# A two-helix minibinder against a TIGR02646 family protein

The starting design is a 73-residue minibinder that meets its target, a TIGR02646 family protein from Bacillota, with two helices.

Target: MILIKKMQAPSELEHLKREAEEQGLSDKEGYAELRNPLKSQIRESLMKEQGHLCAYCMRRIPDERIREEDADLSDVYIEHWMARTADNKTGENKGLDYRNMLAVCSGNEKAPGAGKHKRRFLTCDKKRENAPLKINPLDEKTLETIYYLADGTIKATDPEIDYDINIHLNLNCSTEAVTLPENRKKVLDTIQEDLVNQGGDLRQNCIEQLQMWESEEDPKTPYIGIAIWWLKEQIAQMEC

Starting binder: MSKEMSETSRSLFYLIIRLKILEEIQEEEIELYRNSKDAKDEDDEEVKEKFRRIYLSEMIEVEEELKKFRKRK

Modelled complex:
Amino acid sequence: MILIKKMQAPSELEHLKREAEEQGLSDKEGYAELRNPLKSQIRESLMKEQGHLCAYCMRRIPDERIREEDADLSDVYIEHWMARTADNKTGENKGLDYRNMLAVCSGNEKAPGAGKHKRRFLTCDKKRENAPLKINPLDEKTLETIYYLADGTIKATDPEIDYDINIHLNLNCSTEAVTLPENRKKVLDTIQEDLVNQGGDLRQNCIEQLQMWESEEDPKTPYIGIAIWWLKEQIAQMEC
Amino acid sequence: MSKEMSETSRSLFYLIIRLKILEEIQEEEIELYRNSKDAKDEDDEEVKEKFRRIYLSEMIEVEEELKKFRKRK
Repeated sequence: MILIKKMQAPSELEHLKREAEEQGLSDKEGYAELRNPLKSQIRESLMKEQGHLCAYCMRRIPDERIREEDADLSDVYIEHWMARTADNKTGENKGLDYRNMLAVCSGNEKAPGAGKHKRRFLTCDKKRENAPLKINPLDEKTLETIYYLADGTIKATDPEIDYDINIHLNLNCSTEAVTLPENRKKVLDTIQEDLVNQGGDLRQNCIEQLQMWESEEDPKTPYIGIAIWWLKEQIAQMEC
Repeated sequence: MSKEMSETSRSLFYLIIRLKILEEIQEEEIELYRNSKDAKDEDDEEVKEKFRRIYLSEMIEVEEELKKFRKRK
């Protein structure tokens, strides 16, 4: 998981948000006013700022053409970080607040072999539903305790964030049809092998490669968060 | 001028590593689907094609950028 830097909200959405607030609509009622084509525009804006990656698991969300052909496997959803059912005391309509919106994947809802009864296959938004989260891809402080194991497991030293990772989001989902740790491991192994084969100054090569991954805009490389974390760890250990 | 040279070298290196990553992820997802017990009871070729399409167009785009980069040499 990596920090998401929010772009400016579409002006039509800000206008709709103000109207909903003037009418005293709840977060759910406000979001219910959001319709196409504005809703599709927001999904595309969220994907652009996220590099077409799911905000939680970092798998590829492909472009609209591919999603239309394979919606069951590759669809995209607008996620509210503060759930629309939460006790919202901010005074703003969080259902229409762009800074409260993320693009997220289908969470294996229709994974082959999962069936509709296999909640252990669900990840991200489909697993979370309305559970309140401490982990926030929009807040760097909540991501600081995240680390990875060599097998691709994602963890956190903060026990509440670790609970969000494993239970609410199921980001270590590993089944006969889906394995998020193995996908992250593939990324890490590829980065490590390339650095060994590159030769030269290892610390400088880590710095340069880190800059390449952090400079990605859209699309970003799937599961790249493990590589960014690992490169930062190597640079820090080799300091001086 | 040295900034332009550095950016060109990083672009080639970036594309090569990124292609390797995309290939490894695609292979893993296809292999897990092939070995899924439940996938044997479904139209395997149609579902496999969907998994391939998710990454295939991205990999093709990276390969096309690599060809353009190599032609400049």

Binder helix 1 runs from the target helices bearing Met212, Trp213, Thr190 and Lys186 to the loop holding Thr179. Helix 2 lies against target Arg60, Pro62 and Leu73. All structures and binding changes here are computed, not measured. Each trial makes substitutions in the baseline, the best binder so far.

## The middle of helix 1 and the face of helix 2

True or false: the F13V/R18K variant is predicted to bind less tightly than the starting design. False; it is predicted to bind more tightly, and becomes the baseline. Val13 keeps the contact with target Met212 but gives up those Phe13 made with Asp194 and Gln198. Lys18 preserves the salt bridge to target Glu216, trades a hydrogen bond to Thr221 for one to the Pro219 backbone, and avoids the old arginine's closeness to positively charged Arg60. Less repulsion may help, though either substitution could be responsible.

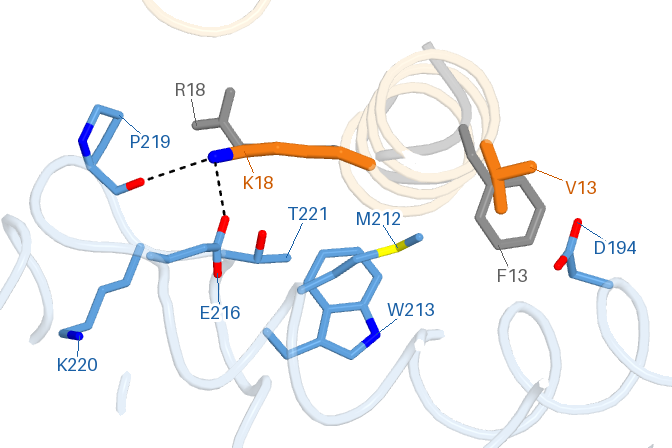
F13V and R18K near target Met212, Trp213 and Glu216, with old side chains gray, new ones orange and target residues blue. Each close-up shows one of several predicted models, with close polar atoms joined by dashes; some don't hold up in repeat predictions, and the text doesn't count them.

Does I21E/R53F leave predicted affinity intact? No, it drops sharply, and the model cannot place the binder reliably. Binder Ile21 sat among target Val187, Thr190, Trp213 and Thr221, while Arg53 touched Ile66. Burying a charge in the largely nonpolar site around position 21 is a likely cause, but it is not tested alone.

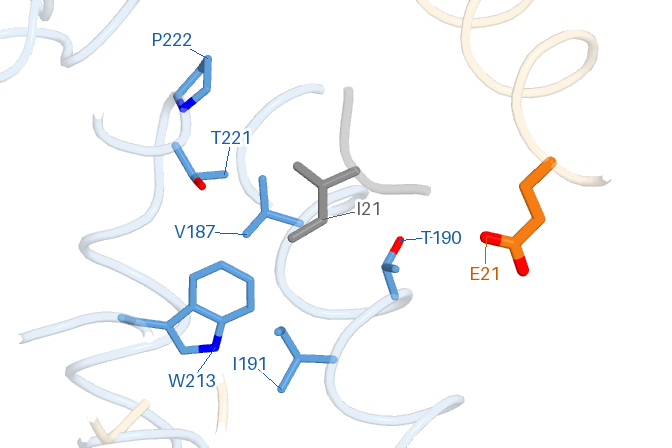
I21E laid onto the earlier design's pose, near target Val187, Thr190 and Trp213.

Suppose I54T were present. Would the model make this a poorer binder? No, about as good as before, so the baseline stands. The smaller, more polar threonine still touches target Arg60 but loses Leu73, apparently at little cost.

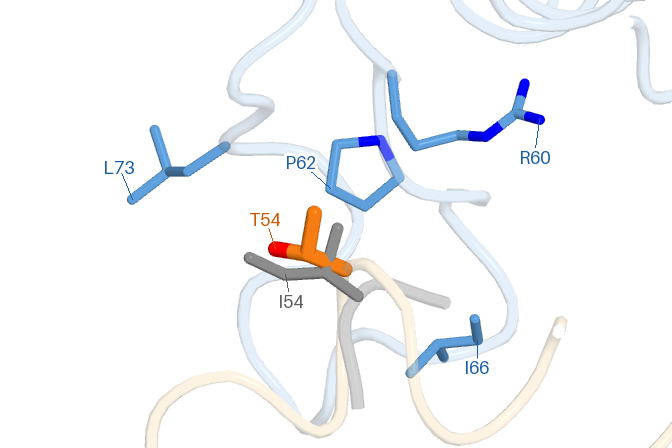
I54T beside target Arg60, Pro62 and Leu73.

Is E24L predicted to make the binder stickier? Yes, and it is carried forward. Binder Glu24 formed a salt bridge with target Lys186. Leucine still lies against that lysine, whose long hydrocarbon stem can suit a nonpolar neighbor, and binder Glu28 takes over the bridge. That division of labor may outweigh the contacts lost between Val13 and target Met212 and between Glu28 and target Glu182.

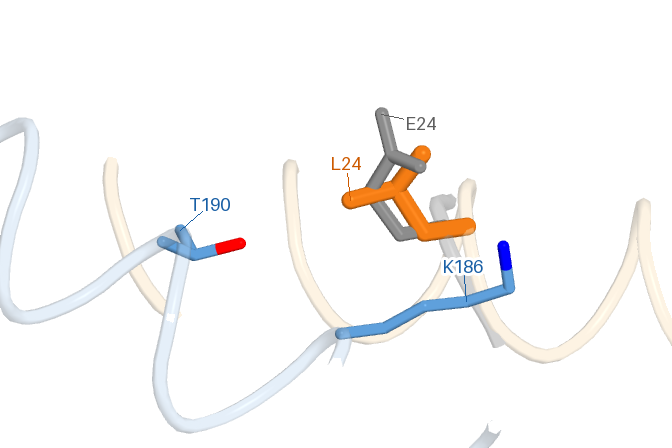
E24L beside target Lys186 and Thr190.

True or false: I21V weakens predicted binding. False; binding is roughly equal, and Ile21 stays. Valine, one carbon shorter, reaches the same target residues, Val187, Thr190 and Thr221, while binder Ile17 picks up Ile191.

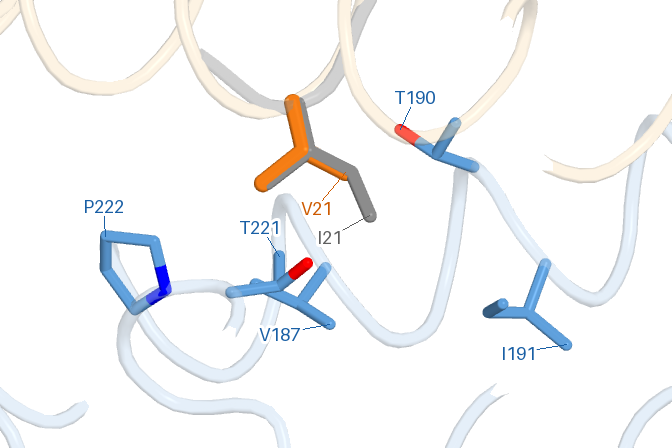
I21V among target Val187, Thr190 and Thr221.

Does computed affinity survive Y33S/F51L unchanged? No, it drops, and the pair is discarded. Ser33 lacks the tyrosine's contact with target Pro112, and Leu51 meets Pro62 where the phenylalanine met Leu73. Binder Asp38 also loses a hydrogen bond to the backbone of target Gly113. Either aromatic ring, or both, may have helped seat the binder.

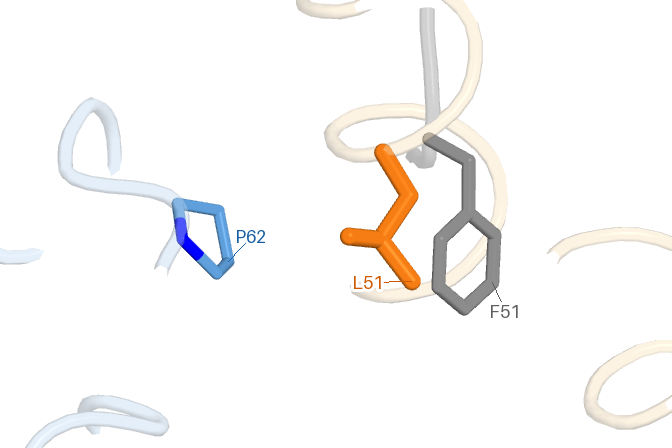
F51L near target Pro62, with the old binder laid onto the new pose.

## Along helix 1 and around the target's Pro62 loop

Suppose R10A/E28Q were present. Would the predicted result be a poorer binder? No, a better one, which becomes the baseline. Arg10 rested on target Met212; Ala10 instead touches Glu208 and hydrogen-bonds through its backbone to Gln209. Binder Ser6, Val13 and Ile17 gain contacts with target Glu208, Gln209 and Ile191, respectively, suggesting that the helix settles closer. Gln28 gives up the salt bridge to target Lys186 but keeps the hydrogen bond to Thr179. The two effects cannot be separated.

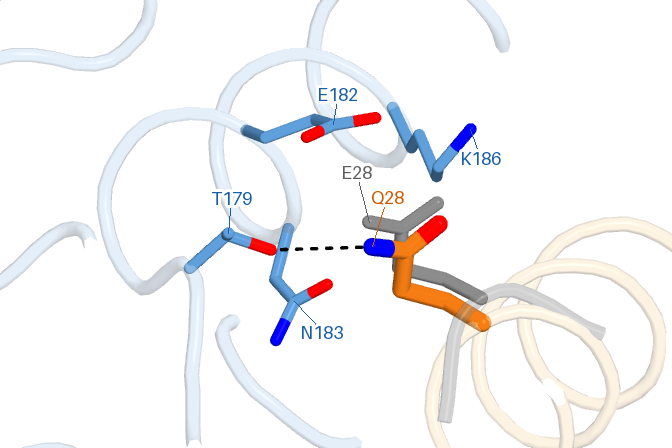
E28Q among target Thr179, Glu182 and Lys186.

Does I54V make the binder stickier in the model? No, about equally sticky, and it is not kept. Valine retains target Pro62 but loses Arg60, and binder Tyr33 leaves target Pro112. Neither contact seems essential here.

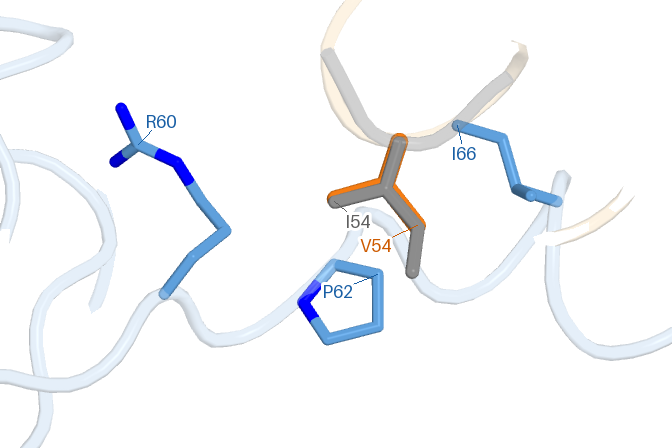
I54V beside target Arg60, Pro62 and Ile66.

True or false: the R53H variant is expected to bind less tightly than the baseline. False; the two are about level, so the arginine remains. In this baseline Arg53 has no consistent partner, and the histidine's new contact with target Arg67 brings no clear gain.

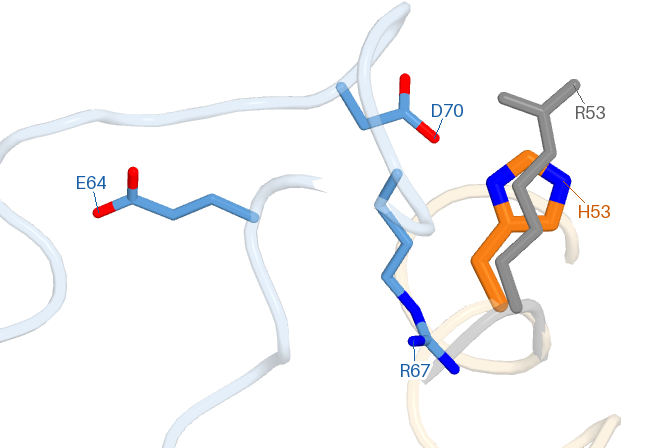
R53H near target Glu64, Arg67 and Asp70.

Does I21V, made in the current baseline, leave predicted affinity intact? Yes, though it is not adopted. Valine matches isoleucine's contacts with target Val187, Thr190 and Thr221. Binder Lys18 loses its hydrogen bond to the target's Pro219 backbone without evident penalty.

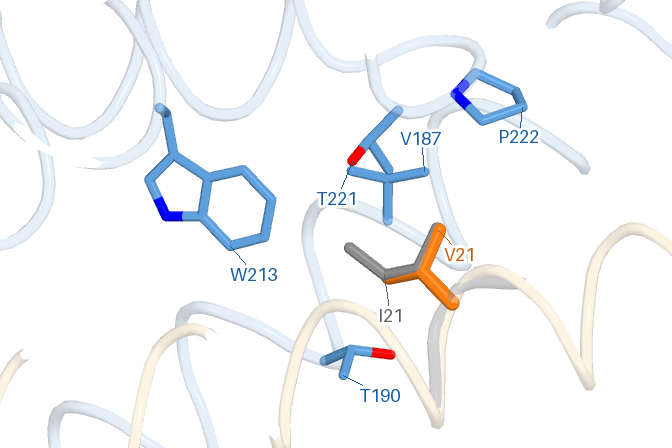
I21V near target Val187, Thr190 and Trp213.

Suppose E7D/L24P were present. Would this be a poorer binder by prediction? Yes, and the baseline is unchanged. Glu7 only grazed target Met212, and Asp7 has no stable partner. Pro24 touches target Lys186, which Leu24 only brushes in this baseline, but proline lacks the backbone NH that a helix needs. Distortion could explain why binder Ser6, Ala10 and Val13 lose contacts with target Glu208 and Gln209, although E7D sits nearer them and may contribute.

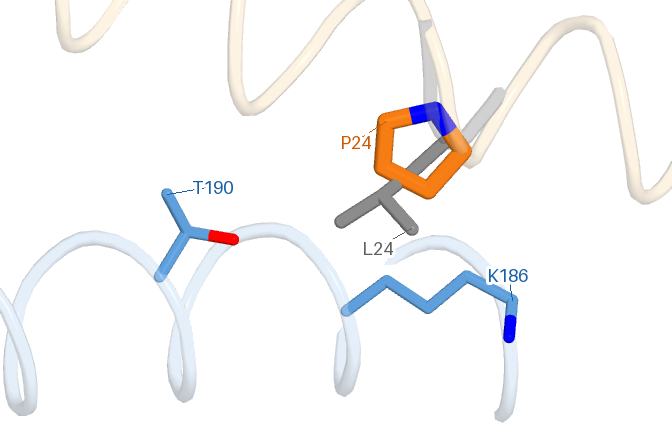
L24P beside target Lys186 and Thr190.

Is Y14E/Y33N predicted to make the binder stickier? No, far less sticky, with no trustworthy bound arrangement. Binder Tyr14 lay against target Met212 and Trp213 and hydrogen-bonded to Glu216. Glutamate would remove that ring and put a negative charge near Glu216, a plausible cause. Tyr33, which touched target Pro112, is replaced too, so the blame is uncertain.

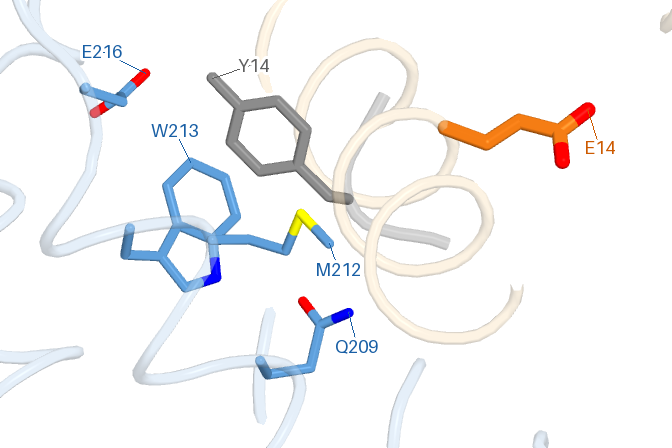
Y14E laid onto the earlier design's pose, near target Met212, Trp213 and Glu216.

True or false: E58K loosens modelled binding. True, and Glu58 stays. Its salt bridge to target Arg60 disappears, and the lysine lies against His52, Asp63 and Pro219. Binder Gln26 and Glu29 engage Arg60 instead, while Ala10, Val13 and Ile17 lose contacts. Reversing the charge appears to shift the whole binder.

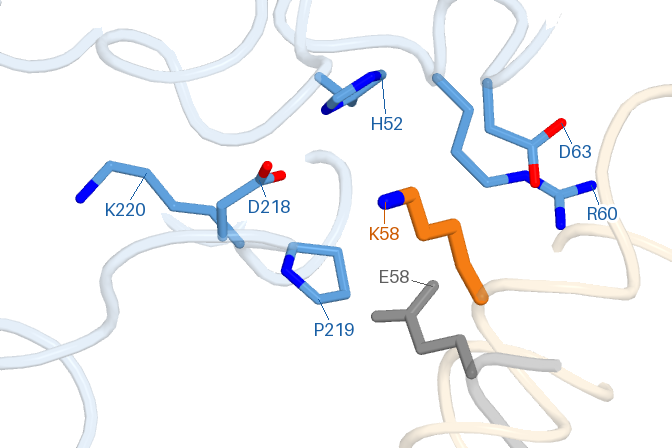
E58K near target His52, Arg60, Asp63 and Pro219.

## From the Trp213 patch to the Thr179 loop and helix 2

Does K18P/L32V leave computed affinity intact? No, it falls steeply, and no dependable pose emerges. Binder Lys18 touched target Trp213 and bonded to Glu216 and Pro219, while Leu32 lay against Val178 and Thr179. Proline would erase those bonds and probably bend helix 1 at its center, though the valine's share is unknown.

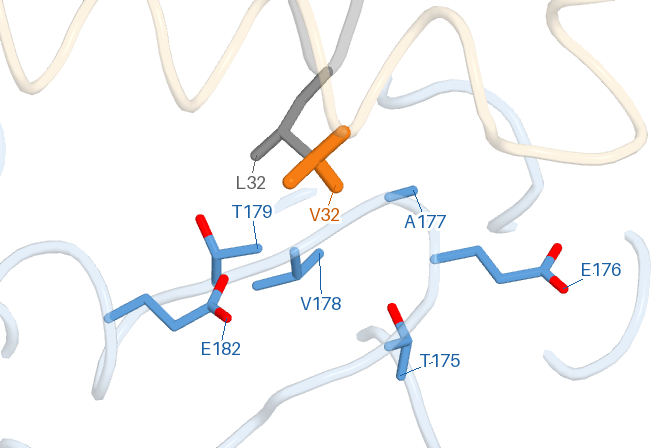
L32V beside target Ala177, Val178 and Thr179.

Suppose I21M/R53K were present. Would the model find a poorer binder? No, about as good as before, so neither substitution is kept. Met21 reaches further, adding target Ile191, Trp213 and Ile224, and Lys53 forms a salt bridge with Glu69. Binder Lys18 loses its bond to target Pro219, but the contacts do not clearly explain why the additions bring no gain.

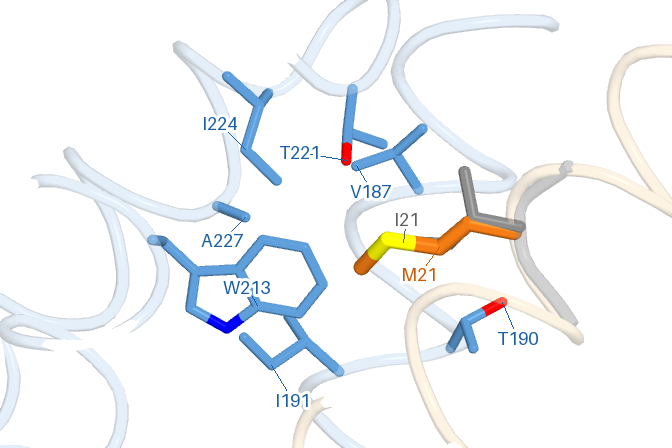
I21M among target Val187, Ile191, Trp213 and Ile224.

Does L32N make the binder stickier by prediction? Yes, and it joins the baseline. Leucine offered only nonpolar contact with target Val178 and Thr179; asparagine touches Ala177 and hydrogen-bonds to Thr179. Binder Gln28 switches its hydrogen bond from Thr179 to target Lys186, and Asn35 gains one to the backbone of target Glu176. An amide seems to suit the loop's exposed polar groups.

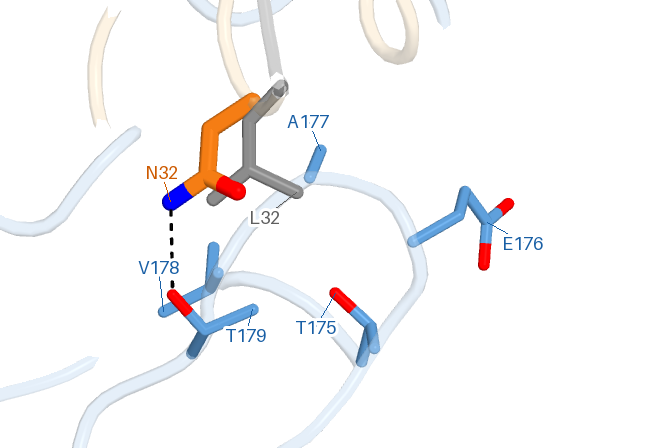
L32N beside target Glu176, Ala177 and Thr179.

True or false: the E46K/I54T variant is predicted to bind less tightly than the baseline. True, so it is dropped. Position 46 makes no lasting target contact with either side chain. Thr54 keeps target Pro62 but loses Arg60 and Leu73, while binder Lys50 loses its salt bridge to target Asp70 and Ala10 leaves Glu208. I54T alone was neutral earlier, so the charge reversal, the combination or the changed baseline may account for the decline.

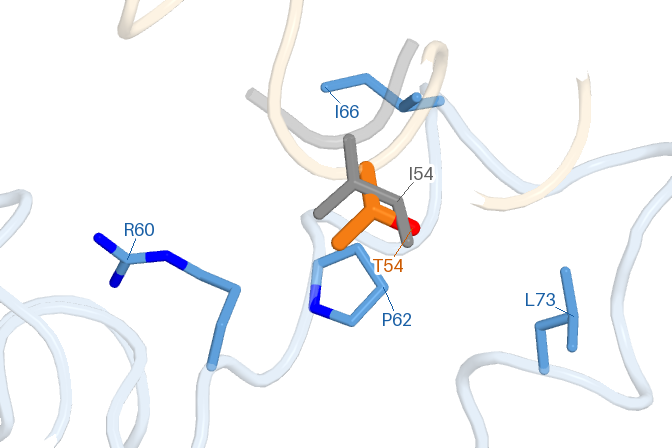
I54T near target Arg60, Pro62, Ile66 and Leu73.

## What the target wants from a binder

The best design carries R10A/F13V/R18K/E24L/E28Q/L32N. It is predicted to bind far better than the start, with a confidently modelled interface.

Final binder: MSKEMSETSASLVYLIIKLKILELIQEQEIENYRNSKDAKDEDDEEVKEKFRRIYLSEMIEVEEELKKFRKRK

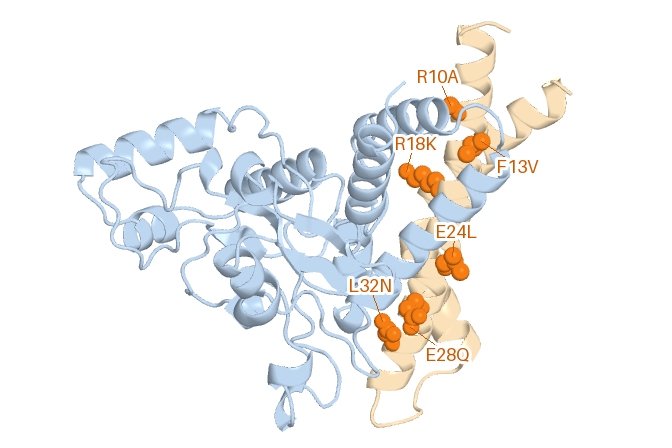
The final complex, with the target pale blue, the binder pale orange and side chains that differ from the start as orange spheres.

The predictions favor an unbroken helix 1 with a mostly nonpolar center: Tyr14 against target Met212 and Trp213, Ile17 against Ile191 and Trp213, and isoleucine, valine or methionine at position 21 against Val187 and Thr190. They favor leucine at 24 beside target Lys186 and asparagine at 32 by the Thr179 loop. Small side chains at 10 and 13, glutamine at 28 and a lysine at 18 bridging to target Glu216 also fare well, though each arrived with another substitution.

On helix 2, the predictions favor a negative charge at 58 facing target Arg60, while positions 53 and 54 tolerate some variation. They argue against lysine at 58 and, on the evidence of paired substitutions only, against prolines within helix 1, acidic residues at 14 or 21, and removing the aromatic rings at 33 and 51 together.